# Nanobody mutations against a probable redox protein of the C_GCAxxG_C_C family

Target, from Fusobacteriaceae (possibly a single domain of the protein): MEKKNLYIKGALNCAETIIDTYNKEHGTKIPVAIGSGMGSGVTCGSLCGAINAGVAIIGFTTGRESHLEENVARSLVNQYMKKCREKYNSEICIDLKNNKITCEEIVDFAYNELNKILKK

Starting nanobody (VHH): QVQLQESGGGLVQAGGSLRLSCAASGSISIFRQLGWYRQAPGKQRELVAVIKRTFEFEADSVKGRFTISRDNAKNTVYLQMDSLRPEDTAVYYCNAVRVYPEVAQYWGQGTQVTVSS

A model of the two together, with the target as the first chain:
Amino acid sequence: MEKKNLYIKGALNCAETIIDTYNKEHGTKIPVAIGSGMGSGVTCGSLCGAINAGVAIIGFTTGRESHLEENVARSLVNQYMKKCREKYNSEICIDLKNNKITCEEIVDFAYNELNKILKK
Amino acid sequence: QVQLQESGGGLVQAGGSLRLSCAASGSISIFRQLGWYRQAPGKQRELVAVIKRTFEFEADSVKGRFTISRDNAKNTVYLQMDSLRPEDTAVYYCNAVRVYPEVAQYWGQGTQVTVSS
């Protein structure tokens, strides 16, 4: 179940790519536009867009719409982020770029970890 | 007003199994979250497991041993409890949360689970 080469330069950004791929693979309707502001580390070299999209998808699929619900998304995001940090030692776009980690590689890893966390 | 009634509790030896049921007086398909909580004497109520529409989540203390499920046709939520330990001894409560048309929460009266060593 490992996916490779999901990111295509010049098309959707890393975050949009993950959301679009998740929708197509699992039959969901998460708005791809949620990822449009996440590229290039939320435009400023901060949180990696590929990783950020995974956080957004976990929130959309497992989160809450009222304070009376459990926020299980918090636990799942914690597990997801731990896996990302174990792999790359950082979730920050500038750090990843300085360590020569490609967007293509990050997208593939983040998407695969996302599916494991969501039991896909 | 939806009413929840738990059943299936009892006394069981460590390592044993129980299945708890929570029967609802109406459709459970309207609930954003369905779940099980437990409260041991002198302790705060704690989360055991929830269903978020299609996603099932179990707390770390019971992961791999307990499984939450639902049967929409029977308007029933289940908790399958395997490999029971004395520390699982508690009153178990069914909970349901609706968001539409209004935010509302419903609790059962609880069922006792006692695990002997």

The target site combined helical residues, including Thr62, Val72, Ser75, Leu76 and Leu118, with Lys119 and an acidic loop running from Gly63 to Glu70. Numbering is sequential along each chain and follows no antibody scheme.

All structures and binding effects here were computed, not measured, and may be mistaken. Each trial mutated the nanobody and was compared with the baseline, the best design up to that point.

## Trial 1: Lys52, Phe55 and Val97

Proline in place of Lys52, threonine in place of Phe55 and phenylalanine in place of Val97 were together predicted to weaken binding greatly. No reliable pose emerged. In the baseline, Lys52 in CDR2 had formed a salt bridge with target Glu69, its neighbor Phe55 had lain against target Thr62, Leu76, Leu118 and Lys119, and Val97 in CDR3 had met target Leu68 and Glu69. No single mutation could be blamed.

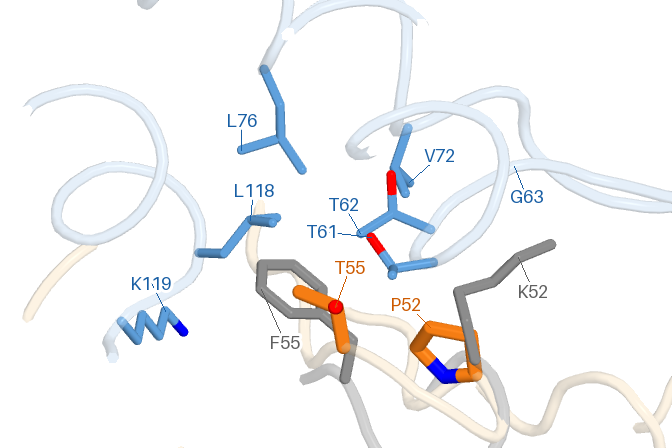
Proline for Lys52 and threonine for Phe55, laid onto the earlier pose near target Thr62, Leu76 and Leu118, with old side chains gray, new ones orange and target residues blue. In every panel, a dashed line is a polar contact in that particular model; some don't hold up in repeat predictions, and the text doesn't count them.

## Trial 2: Gln33, Glu56 and Val99

Predicted binding fell sharply with lysine in place of Gln33, glutamine in place of Glu56 and arginine in place of Val99. Gln33 in CDR1 had hydrogen-bonded to the backbone of target Glu70, Glu56 had bonded through its own backbone to target Lys119, and Val99 had grazed the acidic loop. The variant could not be placed confidently, so added positive charge was apparently not enough to suit that loop.

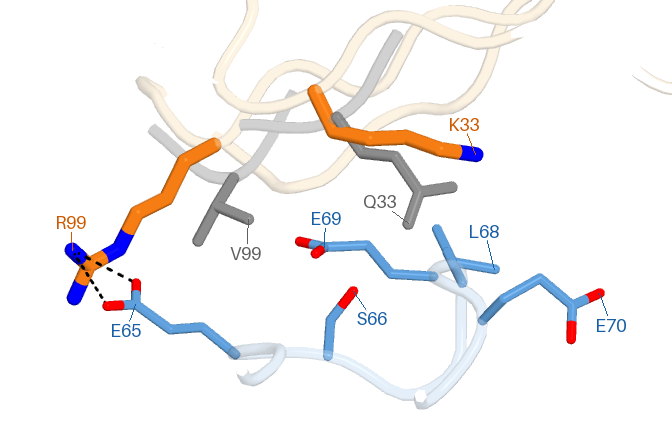
Lysine for Gln33 and arginine for Val99, with target Glu65, Glu69 and Glu70.

## Trial 3: Lys52

Histidine in place of Lys52 was predicted to weaken binding severely. Besides pairing with target Glu69, the lysine had touched Thr62 and hydrogen-bonded to the backbones of Gly63 and Glu70. The variant had no dependable pose, perhaps because a rigid ring fitted poorly where a flexible chain had lain.

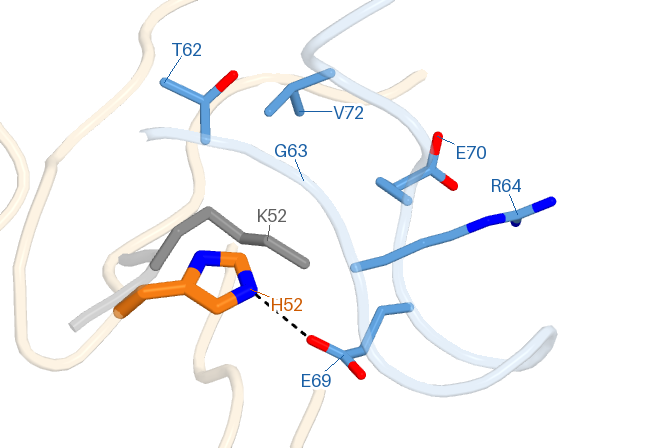
Histidine for Lys52, with target Thr62, Gly63, Glu69 and Glu70.

## Trial 4: Arg32 and Phe57

Lysine in place of Arg32, with tyrosine in place of Phe57, left predicted binding about the same, and neither was kept. Lys32 in CDR1 preserved the arginine's salt bridge with target Glu69 and its hydrogen bond to the Gly63 backbone. Tyr57 in CDR2 still covered target Val72, Ser75 and Leu76, adding a hydrogen bond to Ser75, while binder Lys52 lost its bond to Gly63. Both replacements largely conserved the original chemistry.

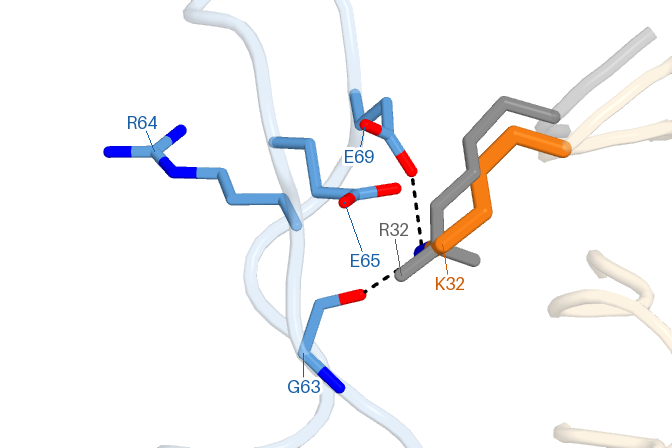
Lysine for Arg32, with target Gly63, Glu65 and Glu69.

## Trial 5: Phe55

Glutamine in place of Phe55 brought a large drop in predicted binding. No trustworthy pose remained. The ring had rested on a largely nonpolar target patch around Leu76 and Leu118, for which a polar amide was probably a poor partner.

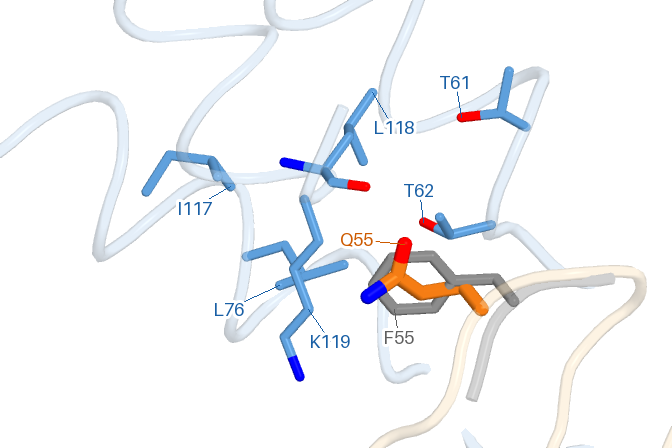
Glutamine for Phe55, with target Thr62, Leu76, Leu118 and Lys119.

## Trial 6: Val103

Proline in place of Val103 was predicted to strengthen binding, and this variant became the baseline. The valine had packed against target Ser66 and Leu68, whereas the proline only brushed them, so contacts did not explain the gain. Proline restricts the backbone and may have steadied CDR3.

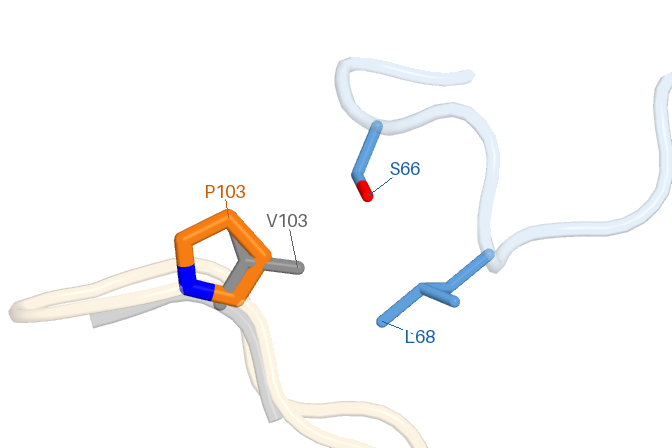
Proline for Val103, with target Ser66 and Leu68.

## Trial 7: Gln105

With glutamate in place of Gln105, binding was predicted to weaken. The CDR3 glutamine had leaned on target Leu68, which the glutamate scarcely reached. The lost packing, or a negative charge near the acidic loop, may have mattered in this baseline.

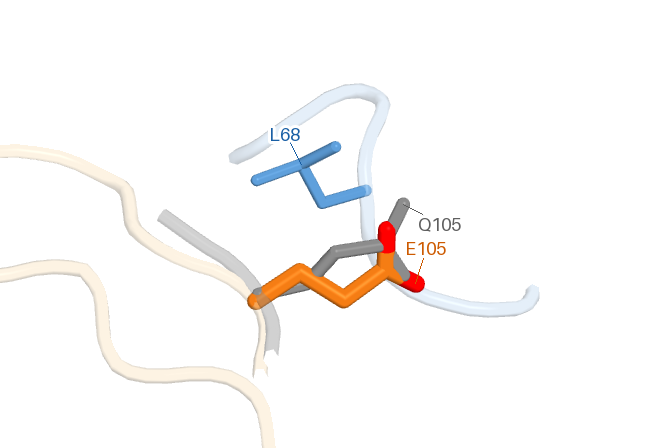
Glutamate for Gln105, with target Leu68.

## Trial 8: Phe57 and Tyr100

Leucine in place of Phe57 and isoleucine in place of Tyr100 jointly weakened predicted binding. Leu57 kept target Val72 but lost Ser75, and Ile100 in CDR3 could not replace the tyrosine's hydrogen bond to target Glu65. Binder Glu58 gained a salt bridge with target Lys119 as Phe55 lost touch with that residue. Either mutation could have been responsible.

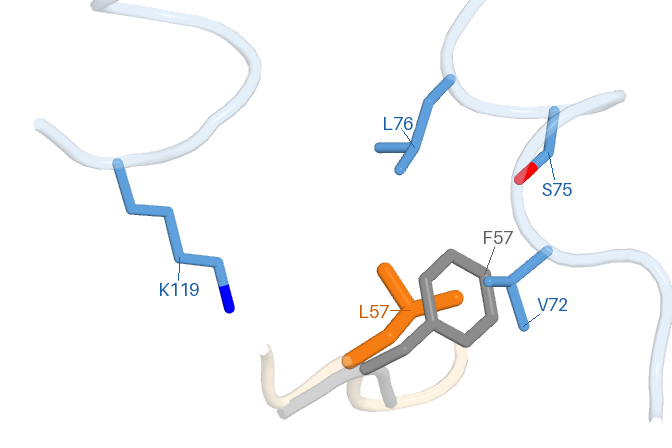
Leucine for Phe57, with target Val72, Ser75 and Leu76.

## Trial 9: Lys52

Serine in place of Lys52 was predicted to weaken binding. The salt bridge with target Glu69 and the bond to the Glu70 backbone disappeared, and the small polar serine made no lasting contact in exchange. Elsewhere, new contacts from binder Glu58 and Val99 came with losses at Phe55 and Gln105.

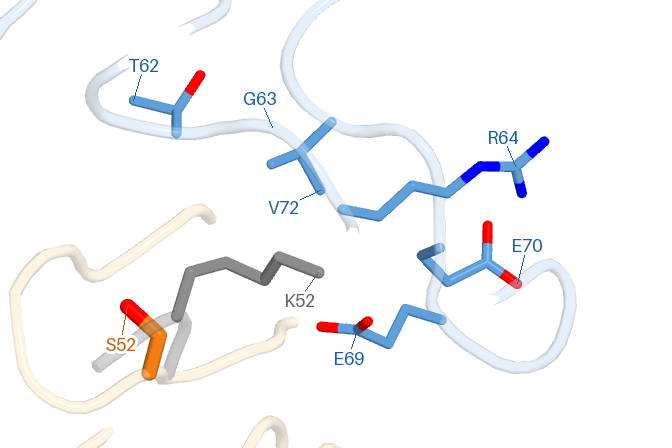
Serine for Lys52, with target Glu69, Glu70 and Val72.

## Trial 10: Arg53, Thr54 and Phe57

Predicted binding strengthened with glutamine in place of Arg53, aspartate in place of Thr54 and tyrosine in place of Phe57. All three CDR2 mutations joined Pro103 in the baseline. Gln53 lightly touched target Phe60 and Thr61, where the arginine had made no steady contact. Position 54 stayed clear of the target, and Tyr57 held Val72 but lost Ser75. Binder Lys52 and Val99 gained packing on target Thr62 and Glu65, respectively. CDR2 may have settled better, but no one mutation could be credited.

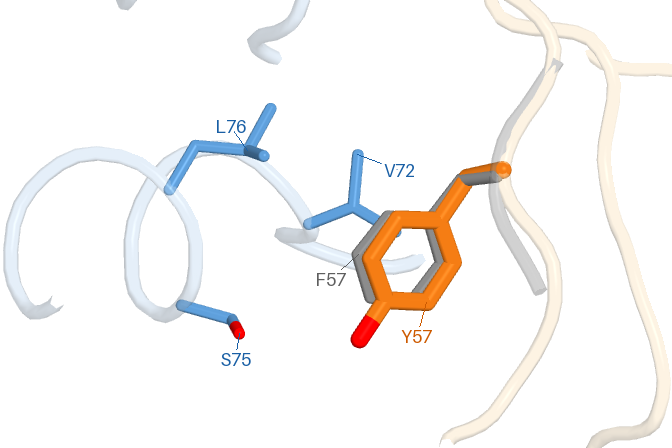
Tyrosine for Phe57, with target Val72, Ser75 and Leu76.

## Trial 11: Gln53, Tyr57 and Pro103

Arginine in place of Gln53, phenylalanine in place of Tyr57 and valine in place of Pro103 were predicted to weaken binding. These reversions looked favorable locally: Arg53 formed a salt bridge with target Glu65, Phe57 extended onto Ser75 and Leu76, and Val103 reached Leu68. However, binder Gln33 and Lys52 lost packing on target Glu70 and Val72, respectively. Contacts gave no clear explanation, though Asp54 without the other retained mutations fell short of the baseline.

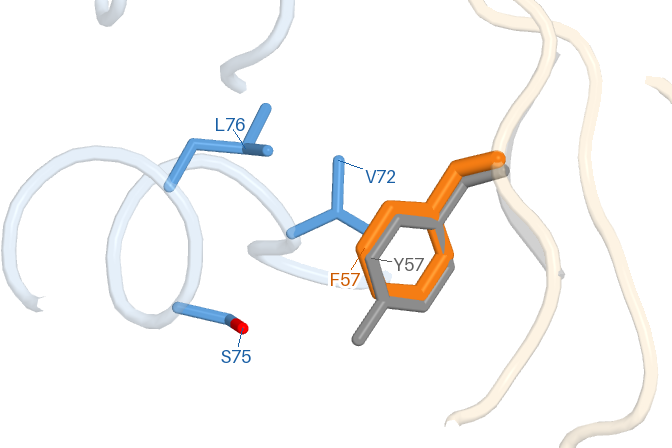
Phenylalanine for Tyr57, with target Val72, Ser75 and Leu76.

## Trial 12: Arg32 and Phe55

Combining lysine in place of Arg32 with asparagine in place of Phe55 weakened predicted binding substantially. Lys32 retained salt bridges with target Glu65 and Glu69 but let go of Gly63 and Arg64. Asn55 left the ring's patch and merely skimmed target Thr61, and binder Glu56 lost its backbone bond to target Lys119. Given trials 4 and 5, removing the ring was the likelier cause.

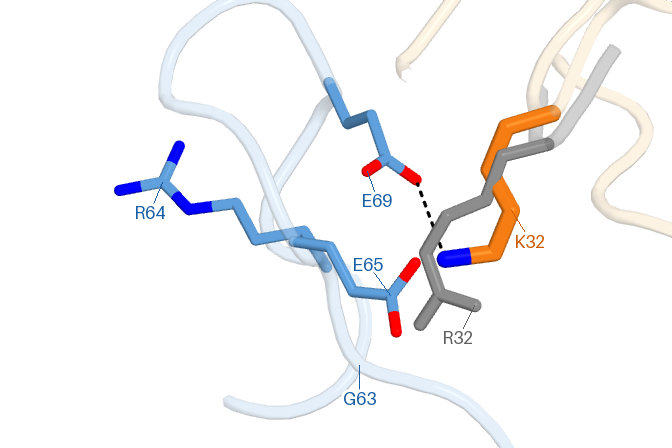
Lysine for Arg32, with target Gly63, Arg64, Glu65 and Glu69.

## Trial 13: Gln105

Glutamate in place of Gln105, now tried on the newer baseline, made no appreciable difference to predicted binding and was not kept. This time it maintained the packing on target Leu68. That suggested the loss in trial 7 owed more to packing than to charge alone.

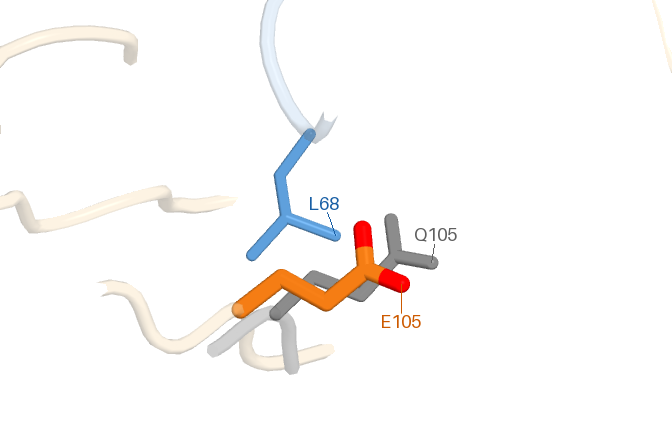
Glutamate for Gln105, with target Leu68.

## Trial 14: Ala104

Binding was predicted to stay roughly level with proline in place of Ala104, so the baseline stood. The proline sat against target Leu68, which the alanine had only grazed, and binder Phe55 gained target Val72. Binder Pro103 and Gln105 meanwhile lost target Ser66 and Leu68, respectively, so gains and losses may have canceled.

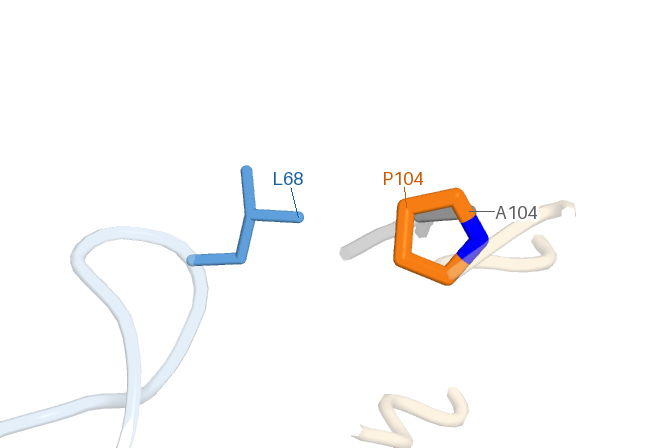
Proline for Ala104, with target Leu68.

## Trial 15: Arg32, Lys52 and Phe55

Asparagine in place of Arg32, asparagine in place of Lys52 and lysine in place of Phe55 were predicted to weaken binding drastically. No convincing pose was found. The mutations removed the positive charges paired with target Glu69 and put a charge where the ring had met target Leu76 and Leu118. Their separate effects could not be resolved.

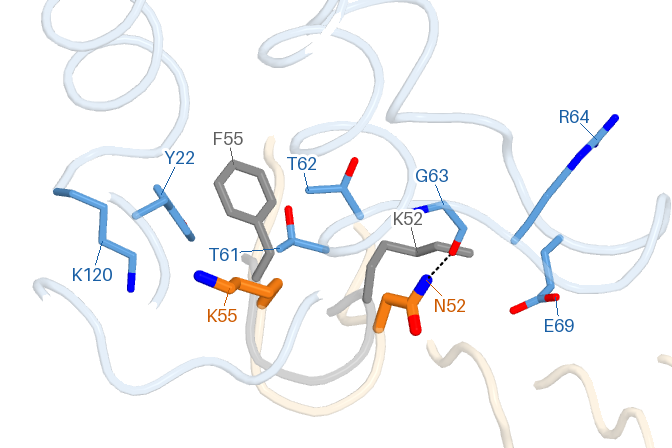
Asparagine for Lys52 and lysine for Phe55, with target Thr62, Gly63 and Glu69.

## Trial 16: Lys52 and Tyr100

Valine in place of Lys52, together with lysine in place of Tyr100, was predicted to strengthen binding, and both entered the baseline. Val52 gave up target Thr62, Glu69 and Glu70, keeping only Val72, while binder Gln53 gained a hydrogen bond to the target's Gly63 backbone. Neither residue at position 100 made steady contact in this comparison.

The Lys52 salt bridge was therefore dispensable here. A compact nonpolar side chain may have suited target Val72 better than serine or histidine, although those were tried on earlier baselines. Lys100 might also have helped through longer-range attraction to the acidic loop, and the two effects were not separated.

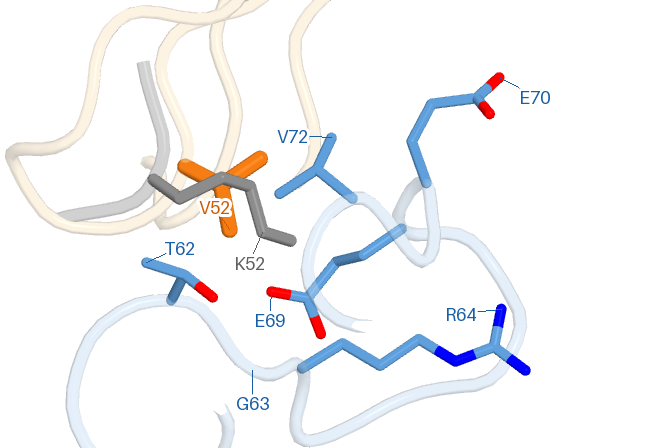
Valine for Lys52, with target Thr62, Gly63, Glu69 and Val72.

## Trial 17: Phe55, Val99 and Ala104

A steep fall in predicted binding followed leucine in place of Phe55, threonine in place of Val99 and glycine in place of Ala104. Leu55 held target Thr62 and Leu118 but lost Leu76 and Lys119. Thr99 gained a hydrogen bond to target Glu65, while Gly104, like the alanine, hardly met Leu68. Binder Arg32, Gln53 and Pro103 also lost contacts. Leucine may have been too small for the patch, though glycine could also have loosened CDR3.

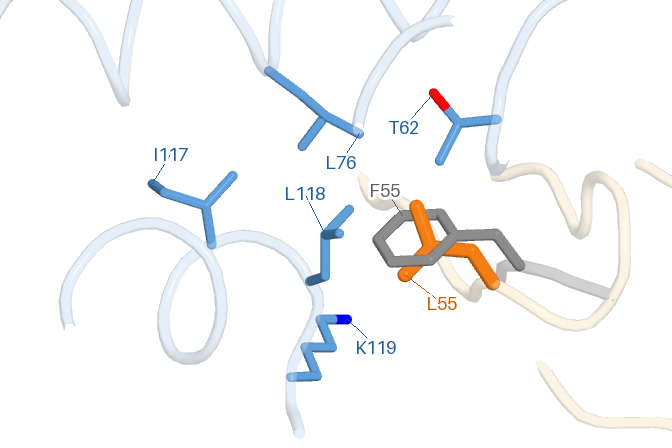
Leucine for Phe55, with target Thr62, Leu76, Leu118 and Lys119.

## The final design and what the target favored

The best design came from trial 16 and carried Val52, Gln53, Asp54, Tyr57, Lys100 and Pro103. It was predicted to bind far more strongly than the starting nanobody, with moderate confidence in the modelled interface.

Final nanobody: QVQLQESGGGLVQAGGSLRLSCAASGSISIFRQLGWYRQAPGKQRELVAVIVQDFEYEADSVKGRFTISRDNAKNTVYLQMDSLRPEDTAVYYCNAVRVKPEPAQYWGQGTQVTVSS

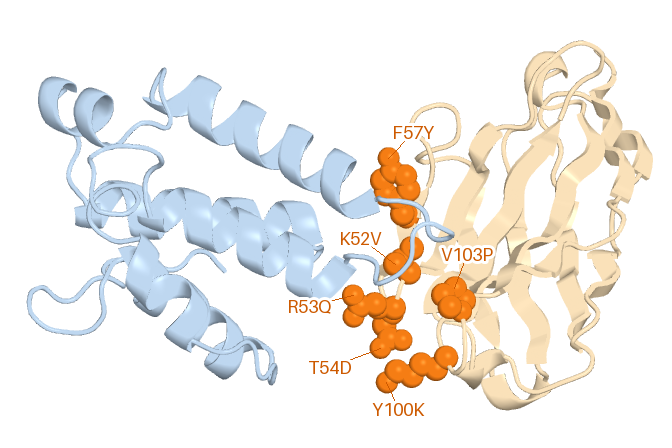
The whole final complex, with the target pale blue, the binder pale orange and side chains that differ from the start as orange spheres.

On the target's helices, the predictions favored aromatic side chains from CDR2: Phe55 over target Thr62, Leu76 and Leu118, and tyrosine or phenylalanine at 57 over Val72, Ser75 and Leu76. Alongside these, binder Val52 met target Val72, Gln53 hydrogen-bonded to the target backbone at Phe60, Thr61 and Gly63, and Glu56 and Glu58 engaged target Lys119.

At the acidic loop, the predictions favored a positive side chain at binder position 32, facing target Glu65 and Glu69. Polar Gln33 and framework Tyr37 and Leu47 surrounded target Glu70. In CDR3, Val97 and the rigid Pro103 lay against target Leu68.

The clearest change to avoid was replacing Phe55, since every variant lacking it had far weaker predicted binding, although only glutamine was tried alone. The predictions also disfavored histidine or serine at 52, and an extra salt bridge or hydrogen bond did not by itself guarantee a better design.